Side-chain swaps in a minibinder against a C-deglycosylation enzyme beta subunit

The target is the beta subunit of a C-deglycosylation enzyme from Alphaproteobacteria, or possibly one domain of it.

Target sequence: MLGKQFIELDRDRDGVTDHVAIPVFNQFLHPNHPLGWIRKLDVAIDGKSVPPERMAFVVRDQWIAFEHLASITDIWWYMHEEARIVIKGPPIPAGEHQVTCTFAVSLHVHTPNIDRDDCWPSLEQTITATLIAGTL

The 72-residue starting minibinder: GPYADFNSEEEEYKAKELFNYAIVKGYRKGKKIKLNADTGQKILNVVAYYYLKGASADEIYEKAMEKAEKLQ

Here is the predicted structure of the unmutated complex.
């Protein structure tokens, strides 16, 4: 579900890495869904949580800041498709790092006539993997 | 191993779609479903087995709920 290597990005093209990315693949039990159905996406590197304000979700060429993810109804993440969790900041030190991601993906749209609670059934998964930084 | 050996992404997609439909239908009918990554996969394996054998959506739902009950 996670890639094996961090990707270094130089988005302002000044020759210095300013973002790192975690490749992630849609292997969820809810296959095709709009990005707004991702109800939780928590990221930790070496046991330290990454603040959501440093993160964006990127699928194809669509760059979505985490704070806007819940409002997205027209950008879909397809089964087995690669996306990237992109983190603003300096490059991660070379070597192996533990990455933990917790996803909660909604299983369906809520029904308007059950109750006022919009808490649809969702599947929460925590995935831990070792990613390599600085290997070329 | 698991029962869900799909021959194509289309079969995998359809089985997962039927699984999601079955879970939501069960919730709407007030069933208690213990749902996590492990139990979800086990229920999907049942859904996929019956889907690939050509079972109706109603039979798939009933088998999914039967499995969900055993996992309580």
């Amino acid at each position: 579900m996670l890639g094996k290597q961090f990707i270094e990005l130089d988005r302002d093209r000044d020759g210095v890495t300013d973002h790192v990315a975690i490749p992630v693949f849609n292997q969820f039990l809810h296959p095709n869904h709009p990005l707004g159905w991702i109800r939780k996406l928590d990221v930790a590197i070496d046991g330290k949580s990454v603040p959501p304000e440093r993160m964006a979700f990127v699928v194809r060429d669509q760059w979505i800041a985490f704070e806007h993810l819940a409002s997205i109804t027209d950008i879909w993440w397809y089964m087995h498709e690669e996306a990237r969790i992109v983190i603003k900041g300096p490059p991660i030190p070379a070597g192996e790092h533990q990455v933990t991601c917790t996803f909660a993906v909604s299983l369906h749209v809520h029904t308007p006539n059950i109750d006022r609670d919009d808490c649809w059934p969702s599947l929460e998964q925590t995935i831990t993997a070792t990613l390599i930084a600085g290997t070329l | 191993g698991p029962y869900a050996d799909f021959n194509s992404e289309e079969e995998e997609y359809k089985a997962k779609e039927l699984f999601n439909y079955a879970i939501v239908k069960g919730y709407r009918k007030g069933k208690k479903i213990k749902l996590n990554a492990d139990t979800g996969q086990k229920i999907l394996n049942v859904v996929a087995y019956y889907y690939l054998k050509g079972a109706s959506a109603d039979e798939i739902y009933e088998k999914a709920m039967e499995k969900a009950e055993k996992l309580q």

The site consists mostly of loops, with some strand residues. It brings together four stretches of the target: Q27 to N32, M79 and H80, L107 to H110, and W120 to Q125. The binder meets it mainly through helix 1, helped by a loop and helix 2.

Every structure here, and every gain, loss or lack of change, is computed rather than measured. Each candidate makes one or more swaps in the best binder so far, the incumbent, and is compared with it.

1. What does E12L+I23F do in helix 1, where E12 touches target M79 and hydrogen-bonds to target H80, and I23 rests against target L107? Predicted binding is greatly reduced, and the candidate cannot be placed reliably on the target. Leucine cannot make the glutamate's hydrogen bond, and phenylalanine may crowd target L107, so either swap could be responsible.

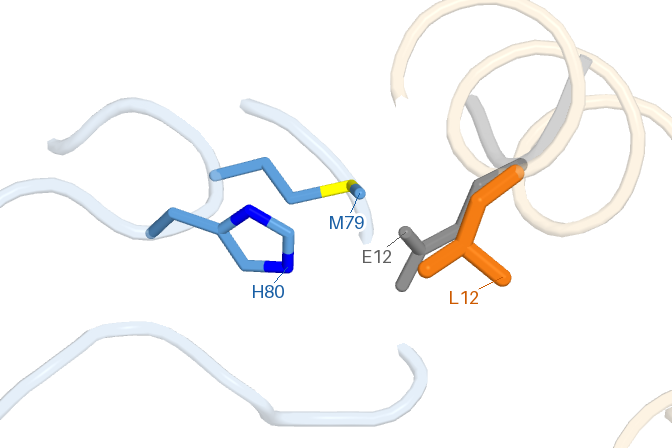
E12L beside target M79 and H80, with the old side chain gray, the new one orange and target residues blue. Dashes in these pictures mark polar contacts in a single prediction; the text counts only contacts that most of the models share.

2. In helix 1, E9 lies against target M79 and H80, and Y27 against target P121. How does E9I+Y27F fare? Predicted binding is essentially unchanged, and the starting design stays. I9 touches only target M79, F27 keeps target P121, and binder V24 gains target L107. The ring at position 27 seems sufficient to cover the proline without a hydroxyl.

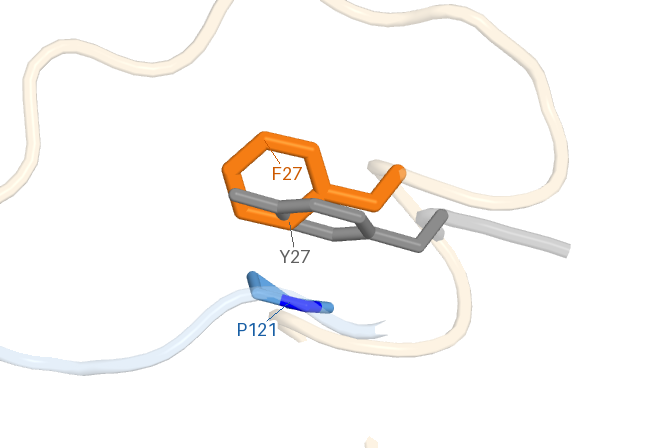
Y27F beside target P121.

3. What follows from V24Q+A37L, given that V24 in helix 1 meets target H108 and W120, and A37 in helix 2 meets target Q125? The pair is computed to be about neutral and is not kept. Q24 hydrogen-bonds to the backbone of target L107 and touches target V109, while L37 stays on target Q125. Binder I23 loses target L107, so gains and losses may cancel.

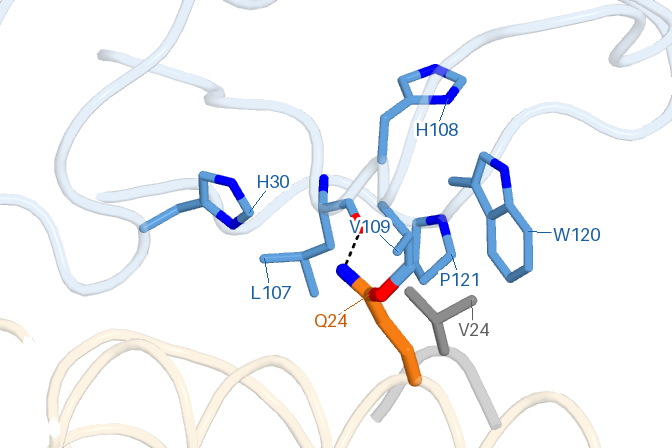
V24Q among target L107, H108, V109 and W120.

4. K16 in helix 1 hydrogen-bonds to the backbone of target F28 and lies along target L29 and P31. What is the effect of K16F? It is computed to be strongly unfavorable, leaving no dependable binding arrangement. Phenylalanine offers nonpolar surface, but probably cannot replace a flexible chain whose tip donates a hydrogen bond.

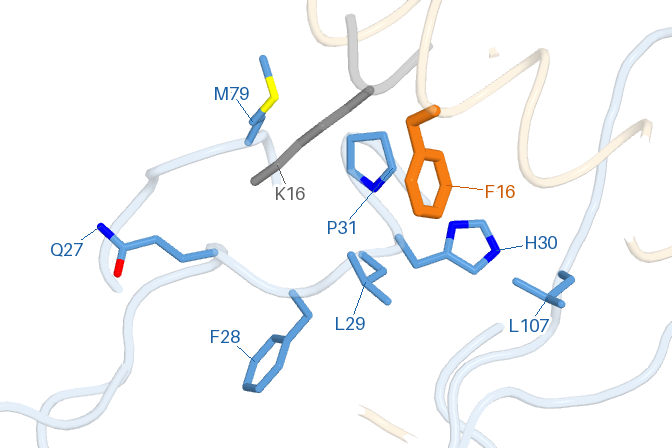
K16F near target F28, L29 and P31.

5. How does Y13F+R28I compare, when Y13 sits against target P31, N32 and M79, and R28, farther along helix 1, touches target W120? Predicted binding stays about level, so the incumbent remains. F13 keeps the same partners, suggesting that the hydroxyl is dispensable. I28 makes no consistent contact, while binder Y27 now touches target C119 and hydrogen-bonds to its backbone, perhaps compensating.

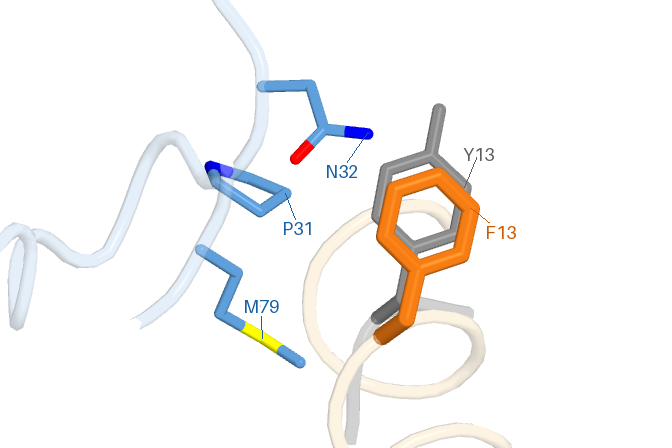
Y13F beside target P31, N32 and M79.

6. What happens with K16L, which puts an aliphatic side chain in place of the lysine bonded to the backbone of target F28 and touching target L29 and P31? Predicted binding is sharply reduced, and no convincing complex emerges. Leucine is smaller than phenylalanine, so the missing amino group is a likelier shared cause than ring bulk.

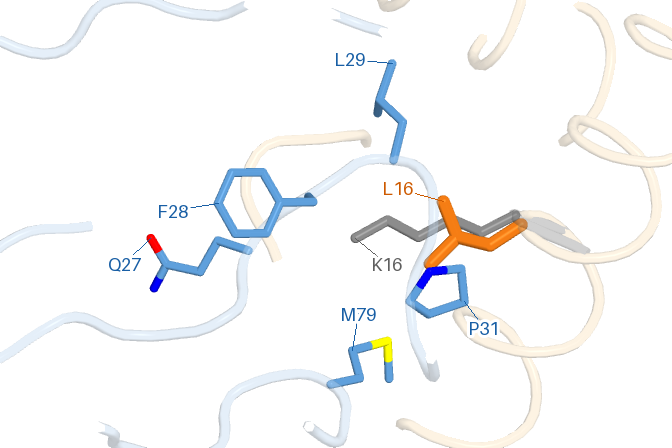
K16L laid onto the earlier design's pose, near target F28, L29 and P31.

7. Y13 contacts target P31, N32 and M79, and V24 contacts target H108 and W120. Where does Y13N+V24Q lead? The pair is computed to be highly unfavorable, with the binder's placement uncertain. Since V24Q is tolerated alongside A37L, suspicion falls on Y13N. A small, polar asparagine probably cannot cover the proline and methionine as either aromatic ring does.

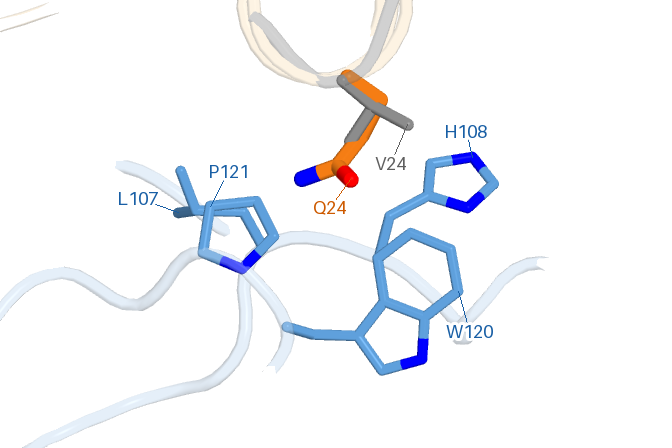
V24Q laid onto the earlier design's pose, near target L107, H108, W120 and P121.

8. Does I23L, which moves the branch point of a side chain resting on target L107, make a difference? Predicted binding is practically unchanged, and the swap is not adopted. L23 still meets target L107, which binder Y27 and L35 now reach too. Either aliphatic shape appears to fit, and the extra contacts bring no evident benefit.

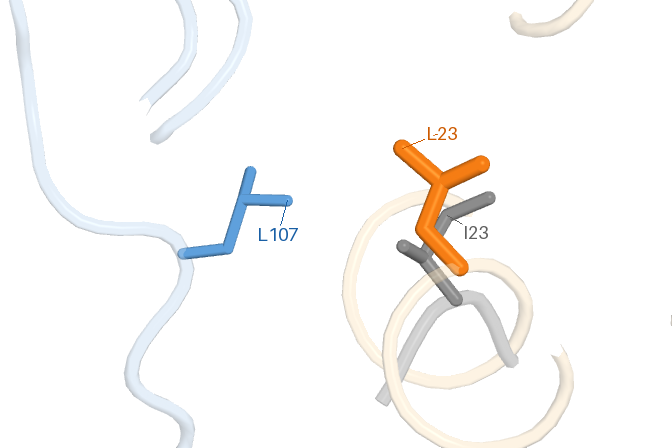
I23L beside target L107.

9. What comes of A37V alone, enlarging the helix 2 alanine that touches target Q125? Predicted binding is improved, and this candidate becomes the incumbent. V37 keeps target Q125, and binder V24 gains target L107. Valine may fit more snugly against the target strand. Leucine here is neutral alongside V24Q, so either shape matters or that partner swap masks a benefit.

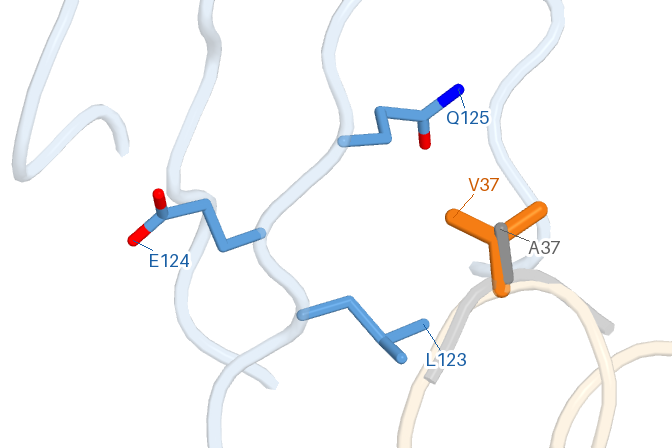
A37V beside target L123, E124 and Q125.

10. Target L29 lies against F19 in binder helix 1 and only grazes L44 in binder helix 2. What does F19I+L44M do? Predicted binding is much reduced, with no trustworthy placement on the target. Reshaping both side chains may disturb the fit around that leucine or between the helices, but their effects cannot be separated.

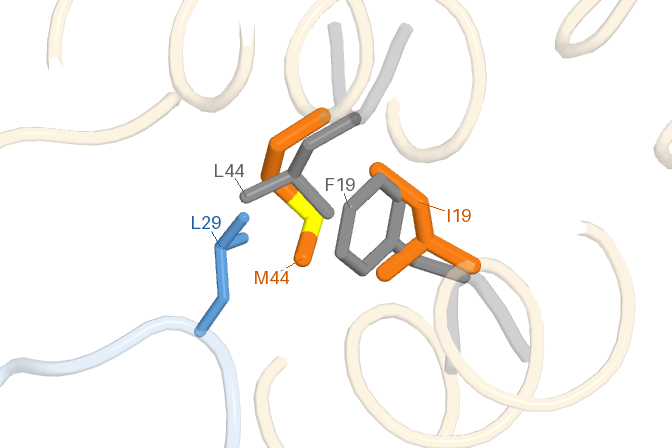
F19I+L44M around target L29.

11. How does E17D+N36M turn out, when E17 in helix 1 just brushes target P31 and N36 in the loop scarcely reaches target L123? It is computed to be unfavorable and is set aside. D17 lightly touches target P31 and H110, and M36 remains marginal to target L123. These faint contacts do not explain the loss.

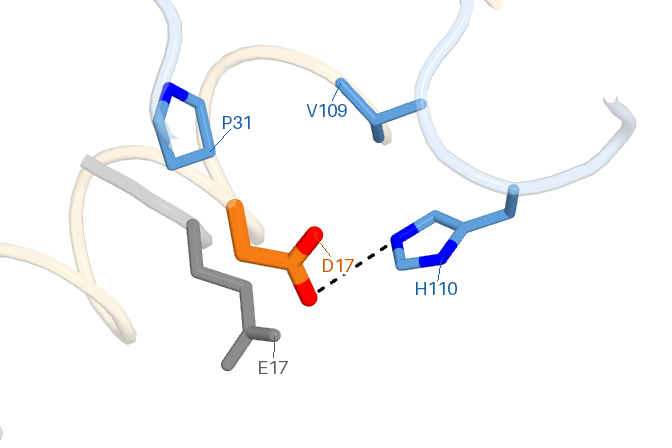
E17D near target P31, V109 and H110.

12. In the incumbent, R28 has no consistent target partner and V37 leans on target Q125. What is the result of R28K+V37A? Predicted binding is reduced. K28 touches target W120, but A37 only skims target L123, E124 and Q125, and binder L35 loses target L123. Undoing the valine is the likely cause, given its earlier effect alone.

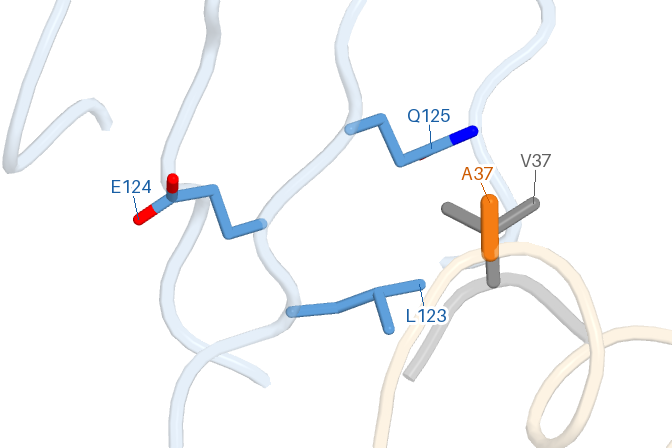
V37A beside target L123, E124 and Q125.

13. What about K16L+Y27R, replacing both the lysine on target F28, L29 and P31 and the tyrosine on target P121? The combination is computed to be very unfavorable and yields no well-defined complex. K16L alone does the same, so arginine offers no rescue, and its own effect remains unknown.

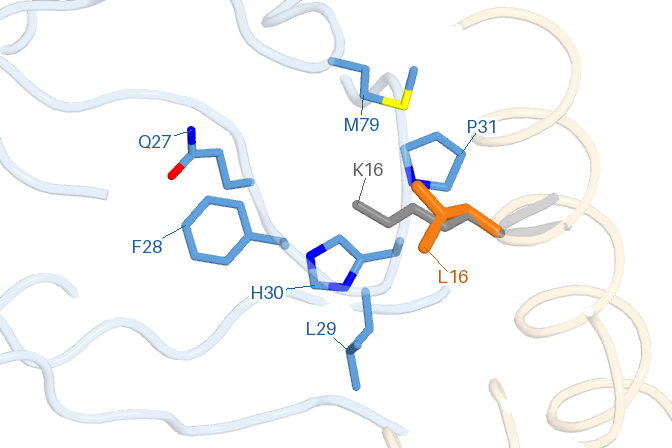
K16L laid onto the earlier design's pose, with target Q27 to P31 and M79.

14. E9 now touches target H80, while F19 covers target L29. How does E9W+F19T compare with the incumbent? Predicted binding is greatly improved, and both swaps are carried forward with V37. W9 lies against target M79 and hydrogen-bonds to its backbone, and T19 keeps target L29. Binder L44 gains target L29, and binder L35 gains target L107. Tryptophan combines a broad face with a hydrogen-bond donor, while the smaller threonine may let helix 2 approach. Neither swap can be credited alone.

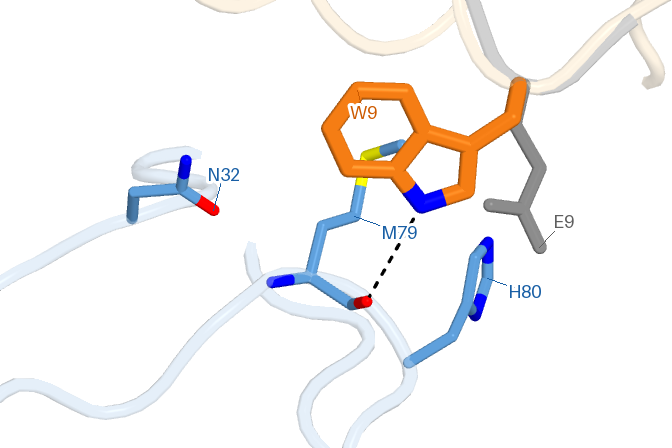
E9W near target N32, M79 and H80.

15. What does E17M+N20T bring to helix 1, where E17 grazes target P31, and N20 touches target H30 and L107 and hydrogen-bonds to the backbone of target L29? The pair is computed to be favorable, giving a new incumbent. M17 settles against target P31, T20 keeps target H30 and L107 without the hydrogen bond, and binder Y21 gains target V109. Added nonpolar contact plausibly outweighs the lost bond, though each swap's share is unknown.

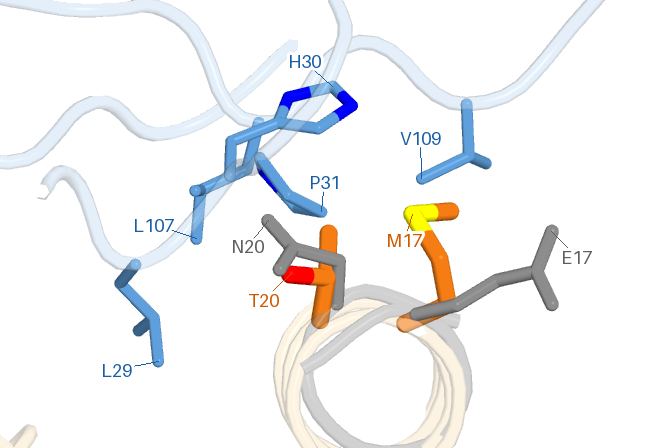
E17M+N20T among target L29, H30, P31, L107 and V109.

16. Loop residue N36 makes only glancing contact with target L123. What does N36I change? Predicted binding is reduced, so asparagine stays. I36 brushes target L123 and E124, binder L35 and V37 form backbone-to-backbone hydrogen bonds with target E124, and L35 reaches target P121. However, binder W9 loses its bond to target M79, and binder V24 loses target V109. Drawing closer to the strand may pull helix 1 out of position.

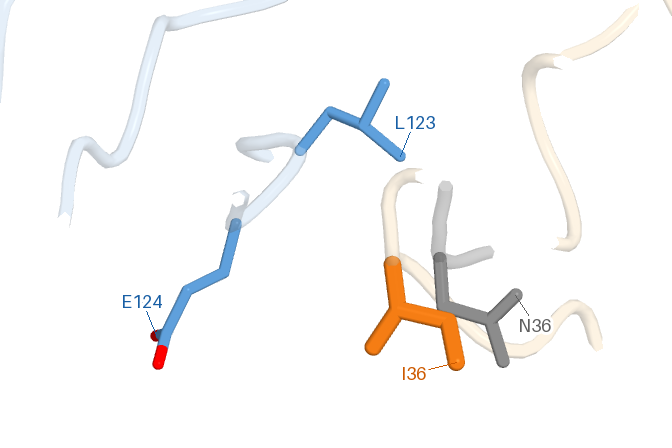
N36I beside target L123 and E124.

17. How does T20K+G40F fare, with T20 on target H30 and L107, and G40 in helix 2 just within reach of target L29? It is computed to be strongly unfavorable. K20 keeps both partners and hydrogen-bonds to the backbone of target H108, while F40 meets target L29 and L123. Binder Q41 gains target L29 as binder Y3 loses it. Binder W9 gains target H80 but loses its bond to target M79, and binder E12 no longer rests against target H80. The added bulk probably shifts the binder at the expense of established contacts.

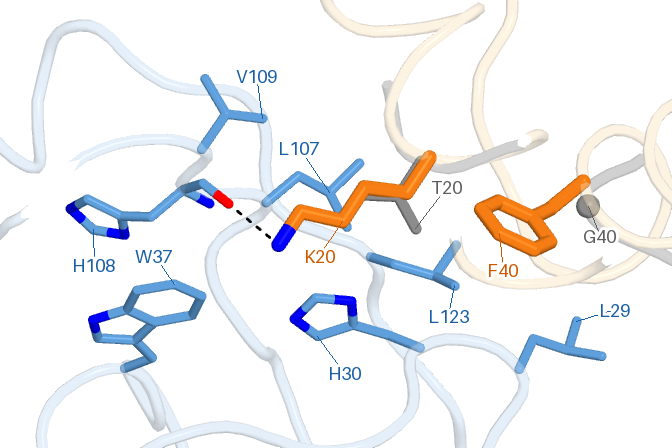
T20K+G40F among target L29, H30, L107, H108 and L123.

18. What happens when K16T puts a small, polar side chain where lysine bonds to the backbone of target F28 and lies along target L29 and P31? Predicted binding is severely reduced, no reliable arrangement is found, and the incumbent stands. Threonine can donate a hydrogen bond but is probably too short to reach, suggesting that this position needs both length and a polar tip.

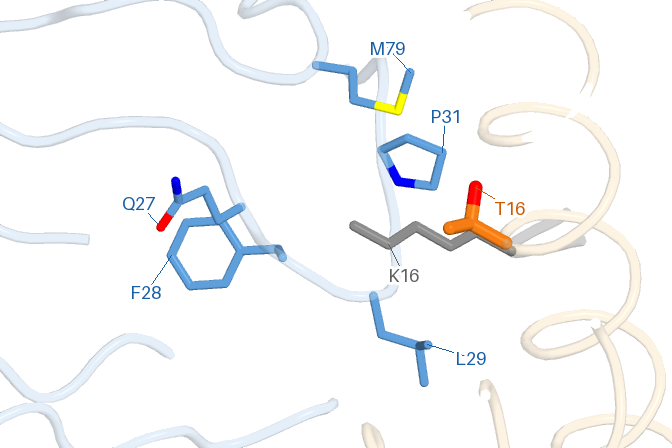
K16T laid onto the earlier design's pose, near target F28, L29 and P31.

The best design overall is candidate 15, which carries E9W+E17M+F19T+N20T+A37V. Its interface is modelled with confidence, and its predicted binding is greatly improved over the start.

Final sequence: GPYADFNSWEEEYKAKMLTTYAIVKGYRKGKKIKLNVDTGQKILNVVAYYYLKGASADEIYEKAMEKAEKLQ

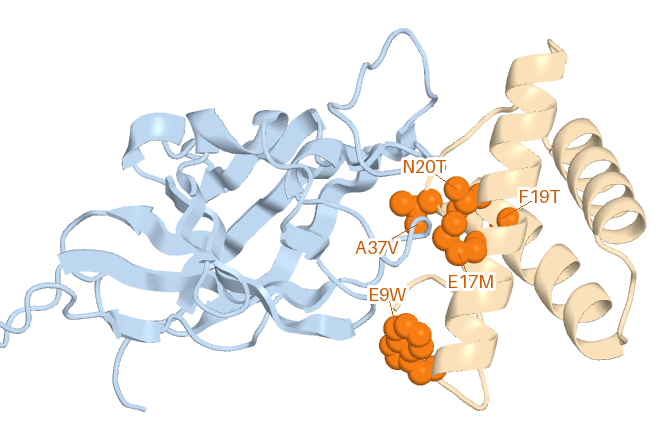
The whole final complex, with the target pale blue, the binder pale orange and side chains that differ from the start as orange spheres.

The predictions favor a binder whose helix 1 carries most of the interface. The clearest preference is lysine at position 16, reaching the backbone of target F28. An aromatic ring appears to suit position 13, over target P31 and M79, and E12 is worth retaining for its bond to target H80, although it is never changed alone. Tryptophan at 9 with threonine at 19 is favored against target M79 and L29, as is methionine at 17 with threonine at 20 against target P31, H30 and L107. Toward the other end of the site, the models accept isoleucine or leucine at 23 and tyrosine or phenylalanine at 27, and prefer valine to alanine at 37, against target Q125.

The predictions argue against replacing binder K16, removing the ring at 13, adding bulk at 20 and 40 together, or making loop position 36 hydrophobic. They also disfavor E12L+I23F and F19I+L44M. New contacts appear most useful when they leave the established fit along helix 1 intact.